The target is an acyl carrier protein from Actinomycetes, a small helical protein of the kind that holds growing acyl chains during biosynthesis.

Target sequence: MIQESDVIKVLEQVLERELPDVDGGTRLLEELSLDSTAVLEVLMAIEESLGVSFDPEDLEPQHLNSVSALTEFVRNQN

Starting binder, a nanobody numbered sequentially along its chain: QVQLVESGGGLVQAEGSLRLSCLVSGDGFNPLAIGWYRQAPGKQREFVARINILGGIKYADSVRGRFTISKDNSKKTLYLQMGSLQPEDTAVYYCRLEGVDSYWGQGTQVTVSS

Here is the predicted structure of the unmutated complex.
């Protein structure tokens, strides 16, 4: 089962830094300052690193609000 | 520094077609979502169609099957092909870009006569 820590590891890989203060409640755009390019890189890295295949039609804006929202979206993919 | 300019609106007879364009200038053409909203007189602005960052497309139920959203990344342009237009589709149509900040165009009027 995919955990928030798994998603945080992907975030650390894409941002190329450790994120010790990040948890499920951390907001992706406001607190991590991710732009759209970084968000796309994170989503692609999640597919590759965590073995998920996203259905693009399932993605809603709220899924990108926080680490926990993104983790729940990822868990619901195959 | 993102600007959105809609065009292609106008007066059209019922059952007719129009194609709206939204030219995006600046660095925002890879947004989290880009789409169309509309506002009819006396109504709240409502969602019409959206393309998300993964290329997923959603339509409002009222336009599904009649409207097609698409984009051309090389021209930095979002399109809305509107077919089988009805008087109820009369509205100002707005392009919206969603990212860290949300941006709106000034809108283009579509008027469908019976």
């Amino acid at each position: 089962m995919i955990q928030e820590s798994d998603v945080i590891k992907v975030l650390e890989q894409v941002l190329e830094r450790e994120l010790p203060d990040v948890d499920g409640g951390t907001r992706l755009l406001e607190e991590l300052s991710l732009d759209s390019t970084a968000v796309l890189e994170v989503l692609m890295a999640i597919e590759e690193s965590l073995g998920v295949s996203f259905d693009p039609e399932d993605l809603e804006p709220q899924h990108l609000n926080s680490v926990s929202a993104l983790t729940e979206f990822v868990r619901n993919q195959n | 520094q993102v600007q959105l300019v809609e065009s292609g609106g106008g007066l059209v007879q019922a059952e007719g077609s129009l194609r709206l364009s939204c030219l995006v200038s600046g660095d925002g053409f890879n947004p989290l979502a880009i789409g169309w909203y509309r506002q009819a007189p006396g109504k709240q602005r409502e969602f019409v169609a959206r393309i998300n960052i993964l290329g997923g497309i959603k339509y409002a139920d009222s336009v599904r099957g009649r409207f097609t959203i698409s984009k051309d990344n090389s021209k930095k342009t979002l399109y809305l092909q509107m077919g089988s237009l009805q008087p109820e589709d009369t509205a100002v149509y707005y392009c919206r870009l969603e990212g860290v900040d949300s941006y709106w165009g000034q809108g283009t009027q579509v008027t469908v006569s019976s």

The site comprises the target's helical residues L29, E30, S36, T37, V39, L40, L43, P56, E57, P61 and L64, and its loop residues F54, L59 and E60. It offers a hydrophobic patch with acidic edges, which the nanobody initially meets with its CDR1 and CDR2 loops.

Every structure and binding outcome here comes from computation rather than experiment. Each step mutates the binder and compares it with the baseline, the best design so far.

Is L32I bad news for predicted binding?

Prediction: No, good news: binding rises. In CDR1, the binder's L32 lies against the target's L29, S36, V39 and L64. Isoleucine keeps the hydrophobic partners and gives up S36. Its branch sits closer to the backbone and may fit this patch better, though the contacts alone do not explain the gain. L32I enters the baseline.

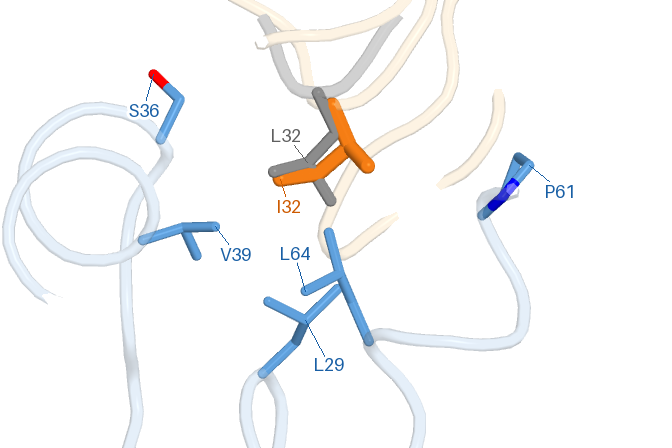
L32I beside target L29, S36, V39, P61 and L64, with the old side chain gray, the new one orange and target residues blue. Each close-up shows one of several predicted models, with close polar atoms joined by dashes; the text follows the consensus of the predictions, so the two can differ.

Is modelled binding enhanced by P31D+R50N+E98Y?

Prediction: No, greatly diminished. In the baseline, the binder's P31 grazes target S36, its R50 forms a salt bridge with target E60, and both R50 and its E98, in CDR3, rest on target P61. The variant finds no reliable pose. Removing a positive charge and adding an aspartate near an acidic surface could be costly, but the mutations cannot be judged separately.

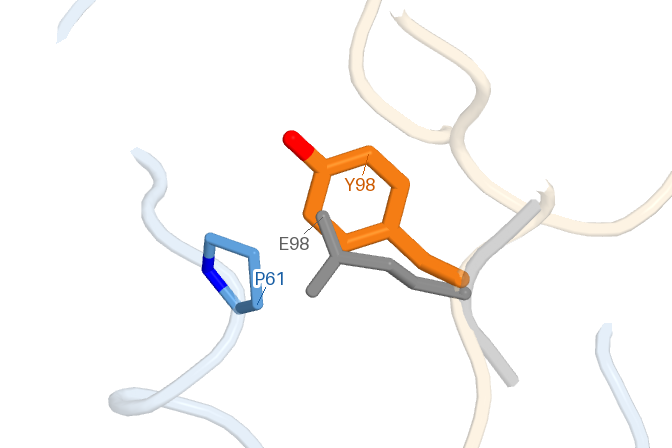
E98Y near target P61, with the variant laid onto the earlier design's pose.

Would N52A be preferred over the baseline for engaging the target?

Prediction: No, the baseline binds far better. The binder's N52, in CDR2, hydrogen-bonds to the backbone of target P56 and L59 and also leans on L59. Alanine has no amide to make those bonds, and the complex can no longer be placed with confidence. This suggests that the asparagine anchors CDR2 to the target.

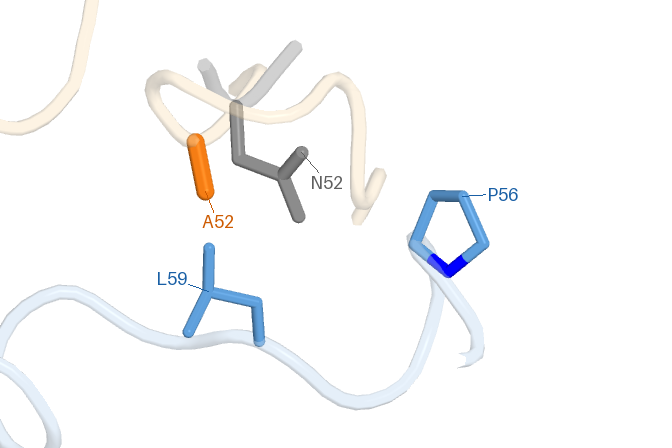
N52A beside target P56 and L59.

Is P31A+S102T a neutral change as far as predicted binding goes?

Prediction: Yes, about neutral. Binder position 31 only brushes target S36, whether it holds proline or alanine. Position 102, in CDR3, has no lasting target contact as serine or threonine. These peripheral positions seem to tolerate mild changes, and the baseline stays as it is.

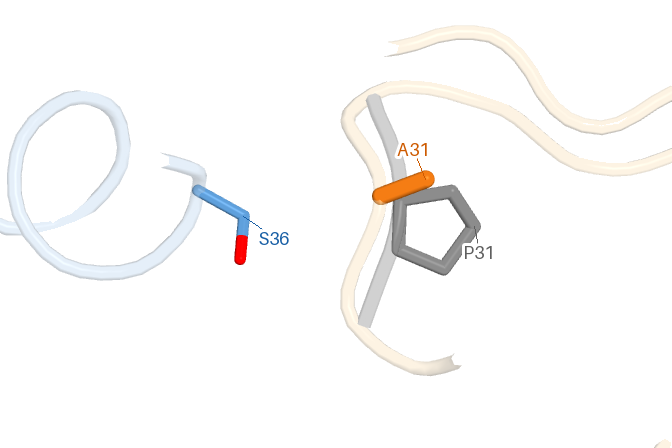
P31A beside target S36.

Does N30Y+I32L give better predicted affinity than the baseline has?

Prediction: No, poorer affinity. Binder position 30 keeps its backbone hydrogen bond to target S36, and leucine at 32 meets the same target L29, V39 and L64 as isoleucine. The contacts therefore reveal little. Undoing the earlier L32I gain is a plausible cause, although the tyrosine may contribute.

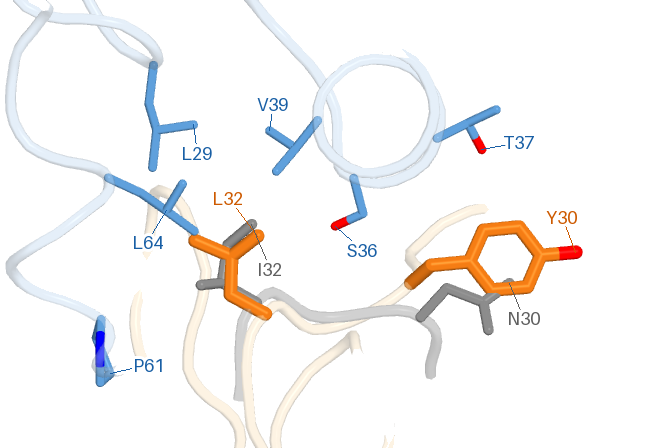
I32L and N30Y among target L29, S36, T37, V39, P61 and L64.

Does G56K spell trouble for modelled binding?

Prediction: Yes, binding suffers badly. The binder's G56, in CDR2, just skims target P56 and E57. Lysine might seem a natural partner for that glutamate, yet no dependable pose emerges. Glycine takes up little room and allows unusual backbone angles, and the loop may need either property.

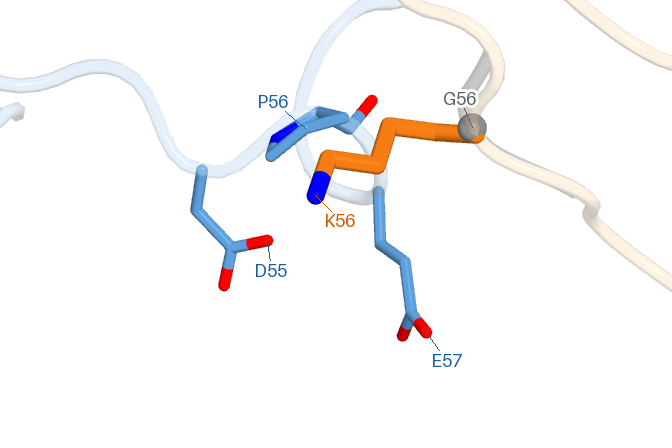
G56K near target D55, P56 and E57, with the variant laid onto the earlier design's pose.

Is predicted binding enhanced by L54N+G99D?

Prediction: No, sharply diminished. The binder's L54 nestles against target L43, P56 and L59, while its G99, in CDR3, lightly touches target L29. The variant has no convincing pose. Asparagine is of similar size to leucine but polar, so it probably suits that greasy surface poorly. The added negative charge could also hurt.

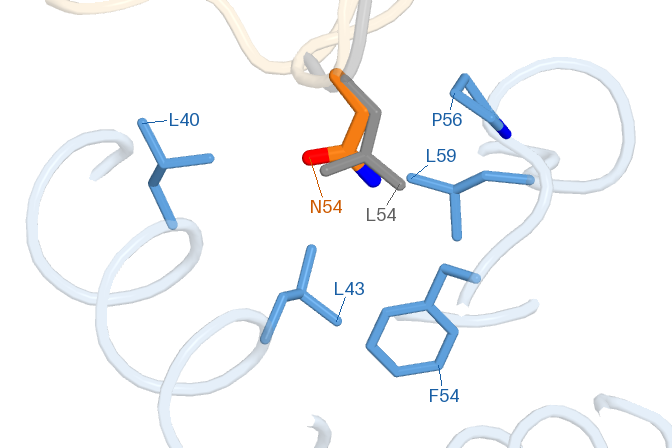
L54N near target L40, L43, F54, P56 and L59, with the variant laid onto the earlier design's pose.

Would N30E+I32S+G99M be preferred over the baseline in the model?

Prediction: No; neither binds appreciably better. The interface does rearrange. Binder position 30 loses its hold on target S36, and serine at 32 trades hydrophobic packing for a hydrogen bond to that residue. The binder's M99 reaches target V39, and its P31 settles against target S36, T37 and L40, but the salt bridge from its R50 to target E60 disappears. Gains and losses apparently cancel, and the baseline is kept.

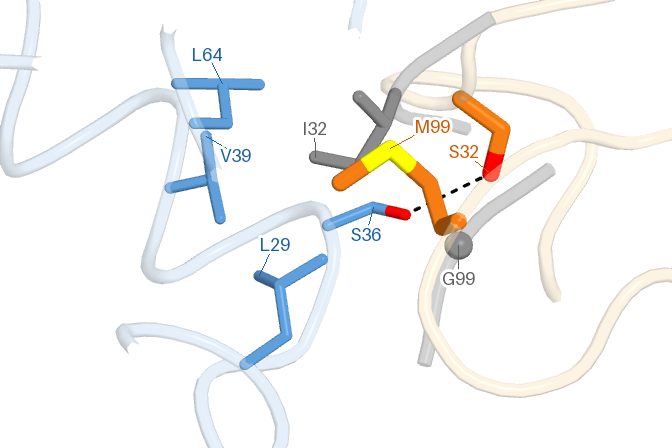
I32S and G99M near target L29, S36, V39 and L64, with the old binder laid onto the new pose.

Is I32M+I53L+L54S a neutral change for predicted binding?

Prediction: No, it is highly detrimental. These binder positions form the hydrophobic heart of the interface: I32 covers target L29, V39 and L64, I53 covers target S36, V39 and L40, and L54 covers target L43, P56 and L59. With all of them changed, the pose becomes uncertain. The small, polar serine is a likely culprit, though it is not tested alone.

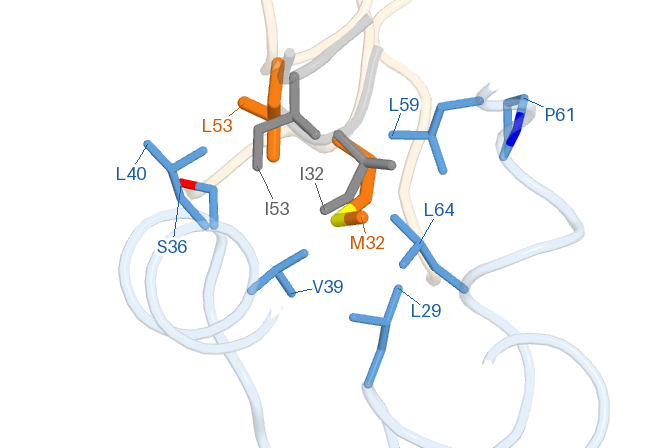
I32M and I53L near target L29, S36, V39, L40, L59, P61 and L64, with the variant laid onto the earlier design's pose.

Does I32L+I53F+L54I give better modelled affinity than the baseline has?

Prediction: No, much poorer affinity. The same binder positions all stay hydrophobic this time, yet no trustworthy pose results. Shape evidently matters too. Phenylalanine may be too bulky against target V39 and L40, or the altered branching at binder positions 32 and 54 may spoil the fit.

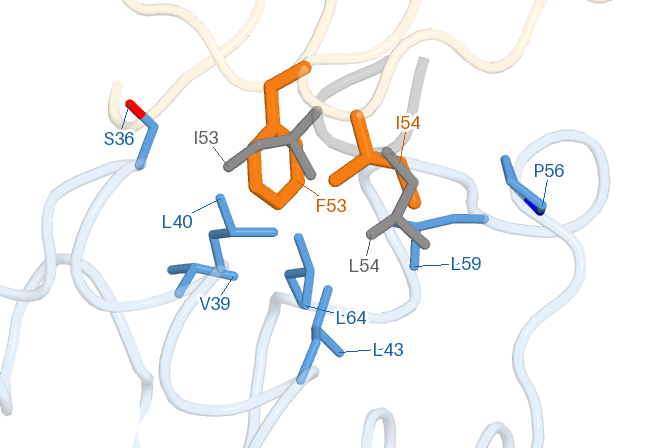
I53F and L54I among target S36, V39, L40, L43, P56, L59 and L64.

Is A33E+D101R bad news for predicted binding?

Prediction: No, very good news: binding rises greatly. In CDR1, the binder's A33 hardly reaches target P61, whereas glutamate packs against it, despite lying near the like charge of target E60. The binder's R50 leaves P61 and gains hydrogen bonds to the backbone of target E57 and L59, while its N52 stops leaning on L59.

Position 101, in CDR3, makes no stable contact before or after, although turning an acid into a base could help at a distance against this acidic target. The credit belongs to the pair, and both mutations join the baseline.

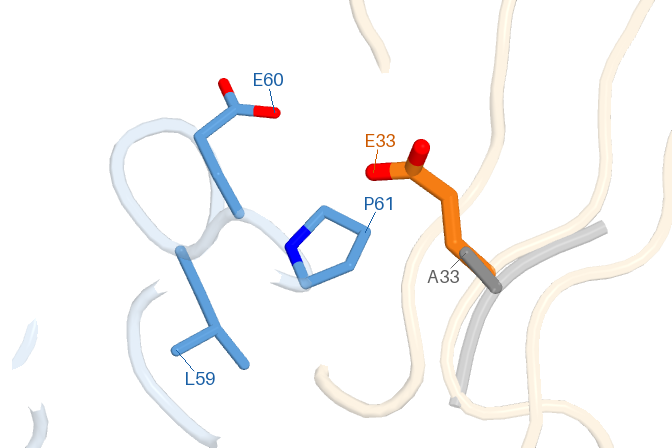
A33E beside target L59, E60 and P61.

Is modelled binding enhanced by G99P?

Prediction: No, diminished. Proline, like glycine, only grazes target L29, while the neighbouring binder residue V100 gains packing against target L29 and E30. Extra contact thus does not guarantee a better design. The rigid ring may strain CDR3, but the contacts do not show why it fares worse.

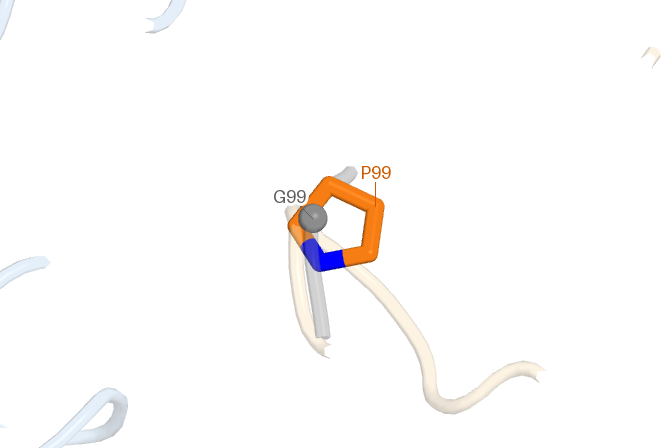
G99P, with no target residue close enough to be drawn.

Would N52R+L54A be preferred over the baseline for engaging the target?

Prediction: No, the baseline binds far better, and the variant cannot be confidently positioned. Arginine can donate hydrogen bonds, but is probably too long to reproduce those from the binder's N52 to the backbone of target P56 and L59. Alanine at 54 removes most of the side chain that covers target L43, P56 and L59. Either change could be responsible.

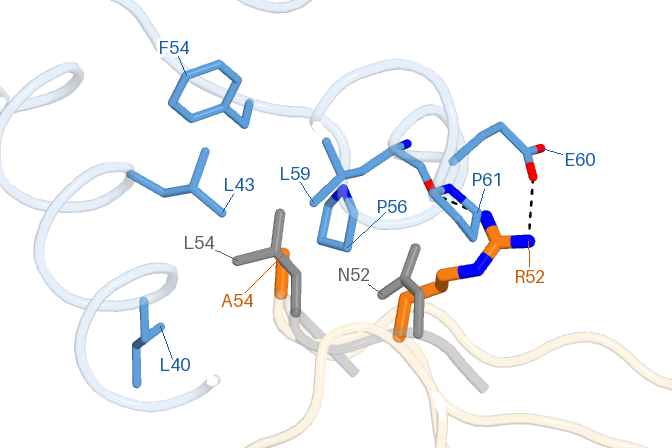
N52R and L54A among target L40, L43, F54, P56, L59, E60 and P61.

Is N30D+P31A+G99S a neutral change as far as predicted binding goes?

Prediction: No, it is beneficial. Binder position 30 exchanges its backbone hydrogen bond to target S36 for packing against it. Position 31 goes from no consistent contact to brushing S36, and position 99 still just touches target L29. Such small shifts do not readily explain the gain, and P31A appeared earlier in a neutral pair. All three mutations are carried forward.

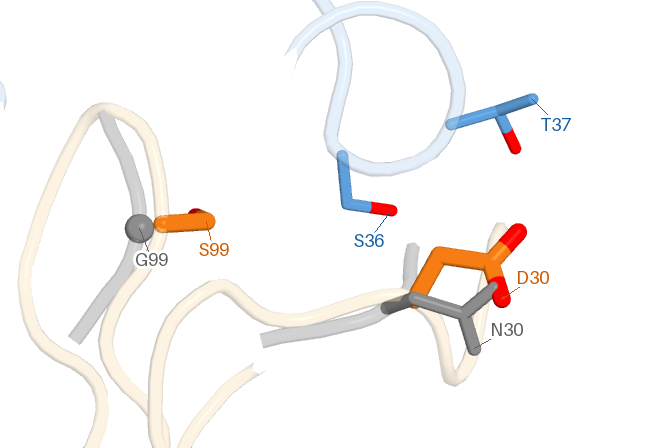
N30D and G99S, with target S36 and T37.

Does I32T+I57L give better predicted affinity than the baseline has?

Prediction: No, poorer affinity. In the current baseline, the binder's I32 rests on target P61 and L64, and threonine keeps only L64. Binder position 57, in CDR2, skims target E57 either way. The smaller, more polar side chain at 32 is the likelier cause, since it covers less of the hydrophobic surface.

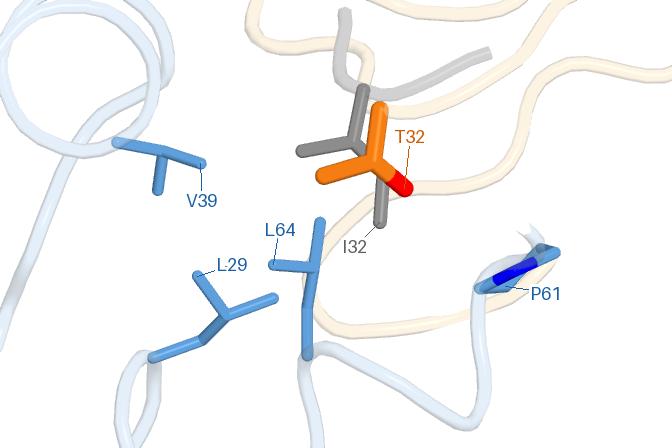
I32T near target L29, V39, P61 and L64.

Does I32M+V100F spell trouble for modelled binding?

Prediction: Yes, binding suffers. Methionine at binder position 32 keeps target L64 and reaches S36 and V39, but leaves P61. Phenylalanine at 100 retains valine's contact with target L29 and adds target E30. The larger side chains touch more of the target, yet may fit less well or cost more to hold in place.

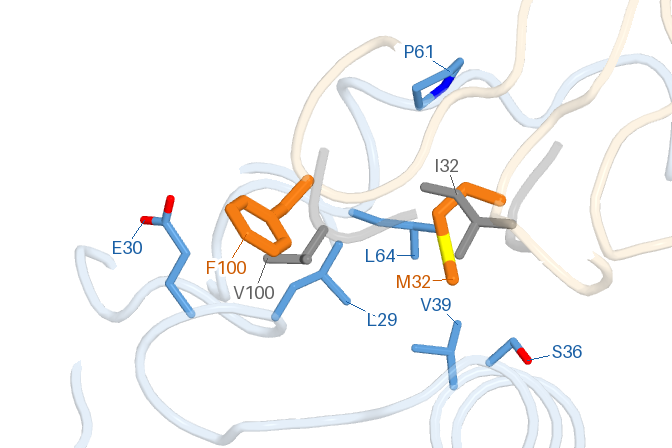
I32M and V100F among target L29, E30, S36, V39, P61 and L64.

Is predicted binding enhanced by N52E?

Prediction: No, greatly diminished, with no credible pose. The binder's N52 can donate hydrogen bonds to the backbone of target P56 and L59, which a charged glutamate side chain cannot. Glutamate is also longer and brings negative charge toward an acidic stretch. Together with N52A, this points to a specific need for the asparagine amide.

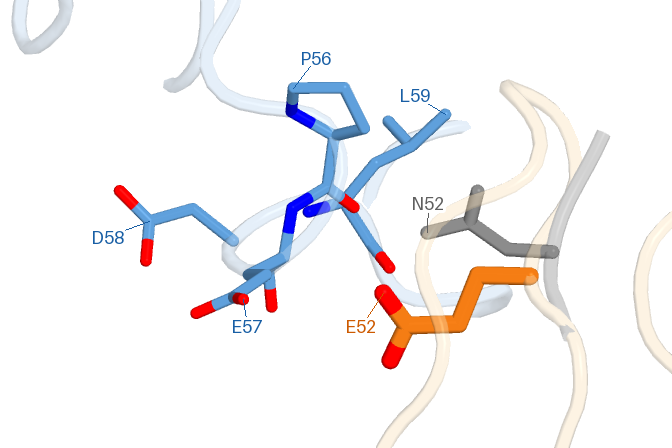
N52E beside target P56, E57, D58 and L59.

The best design overall carries N30D+P31A+L32I+A33E+G99S+D101R. It is predicted to bind far better than the starting nanobody, and its interface is modelled with confidence.

Its sequence is: QVQLVESGGGLVQAEGSLRLSCLVSGDGFDAIEIGWYRQAPGKQREFVARINILGGIKYADSVRGRFTISKDNSKKTLYLQMGSLQPEDTAVYYCRLESVRSYWGQGTQVTVSS

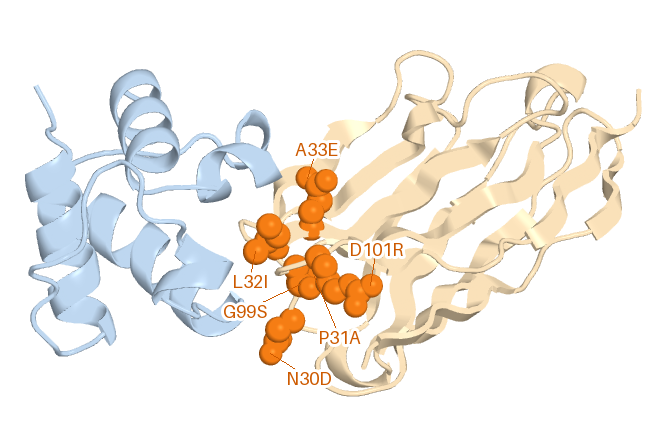
The whole final complex, with the target pale blue, the binder pale orange and side chains that differ from the start as orange spheres.

What, then, does this target want from a binder? The predictions favor keeping CDR2 intact. The binder's N52 supplies an amide for the backbone of target P56 and L59, and its R50 and K58 offer positive charge to target E60. Its I53 and L54 lay aliphatic side chains over target V39, L40, L43, F54, P56 and L59, although these two are only ever mutated in combinations.

In CDR1, the predictions favor isoleucine at binder position 32, against target P61 and L64. They also favor E33 against target P61, accompanied by R101 in CDR3, and the combination of D30, A31 and S99 at the rim.

They disfavor alanine or glutamate at binder position 52, lysine in place of G56, proline at 99, and combinations that shrink, reshape or add polarity to the hydrophobic pair at 53 and 54. In these models, a close fit appears to count for more than simply touching more of the target.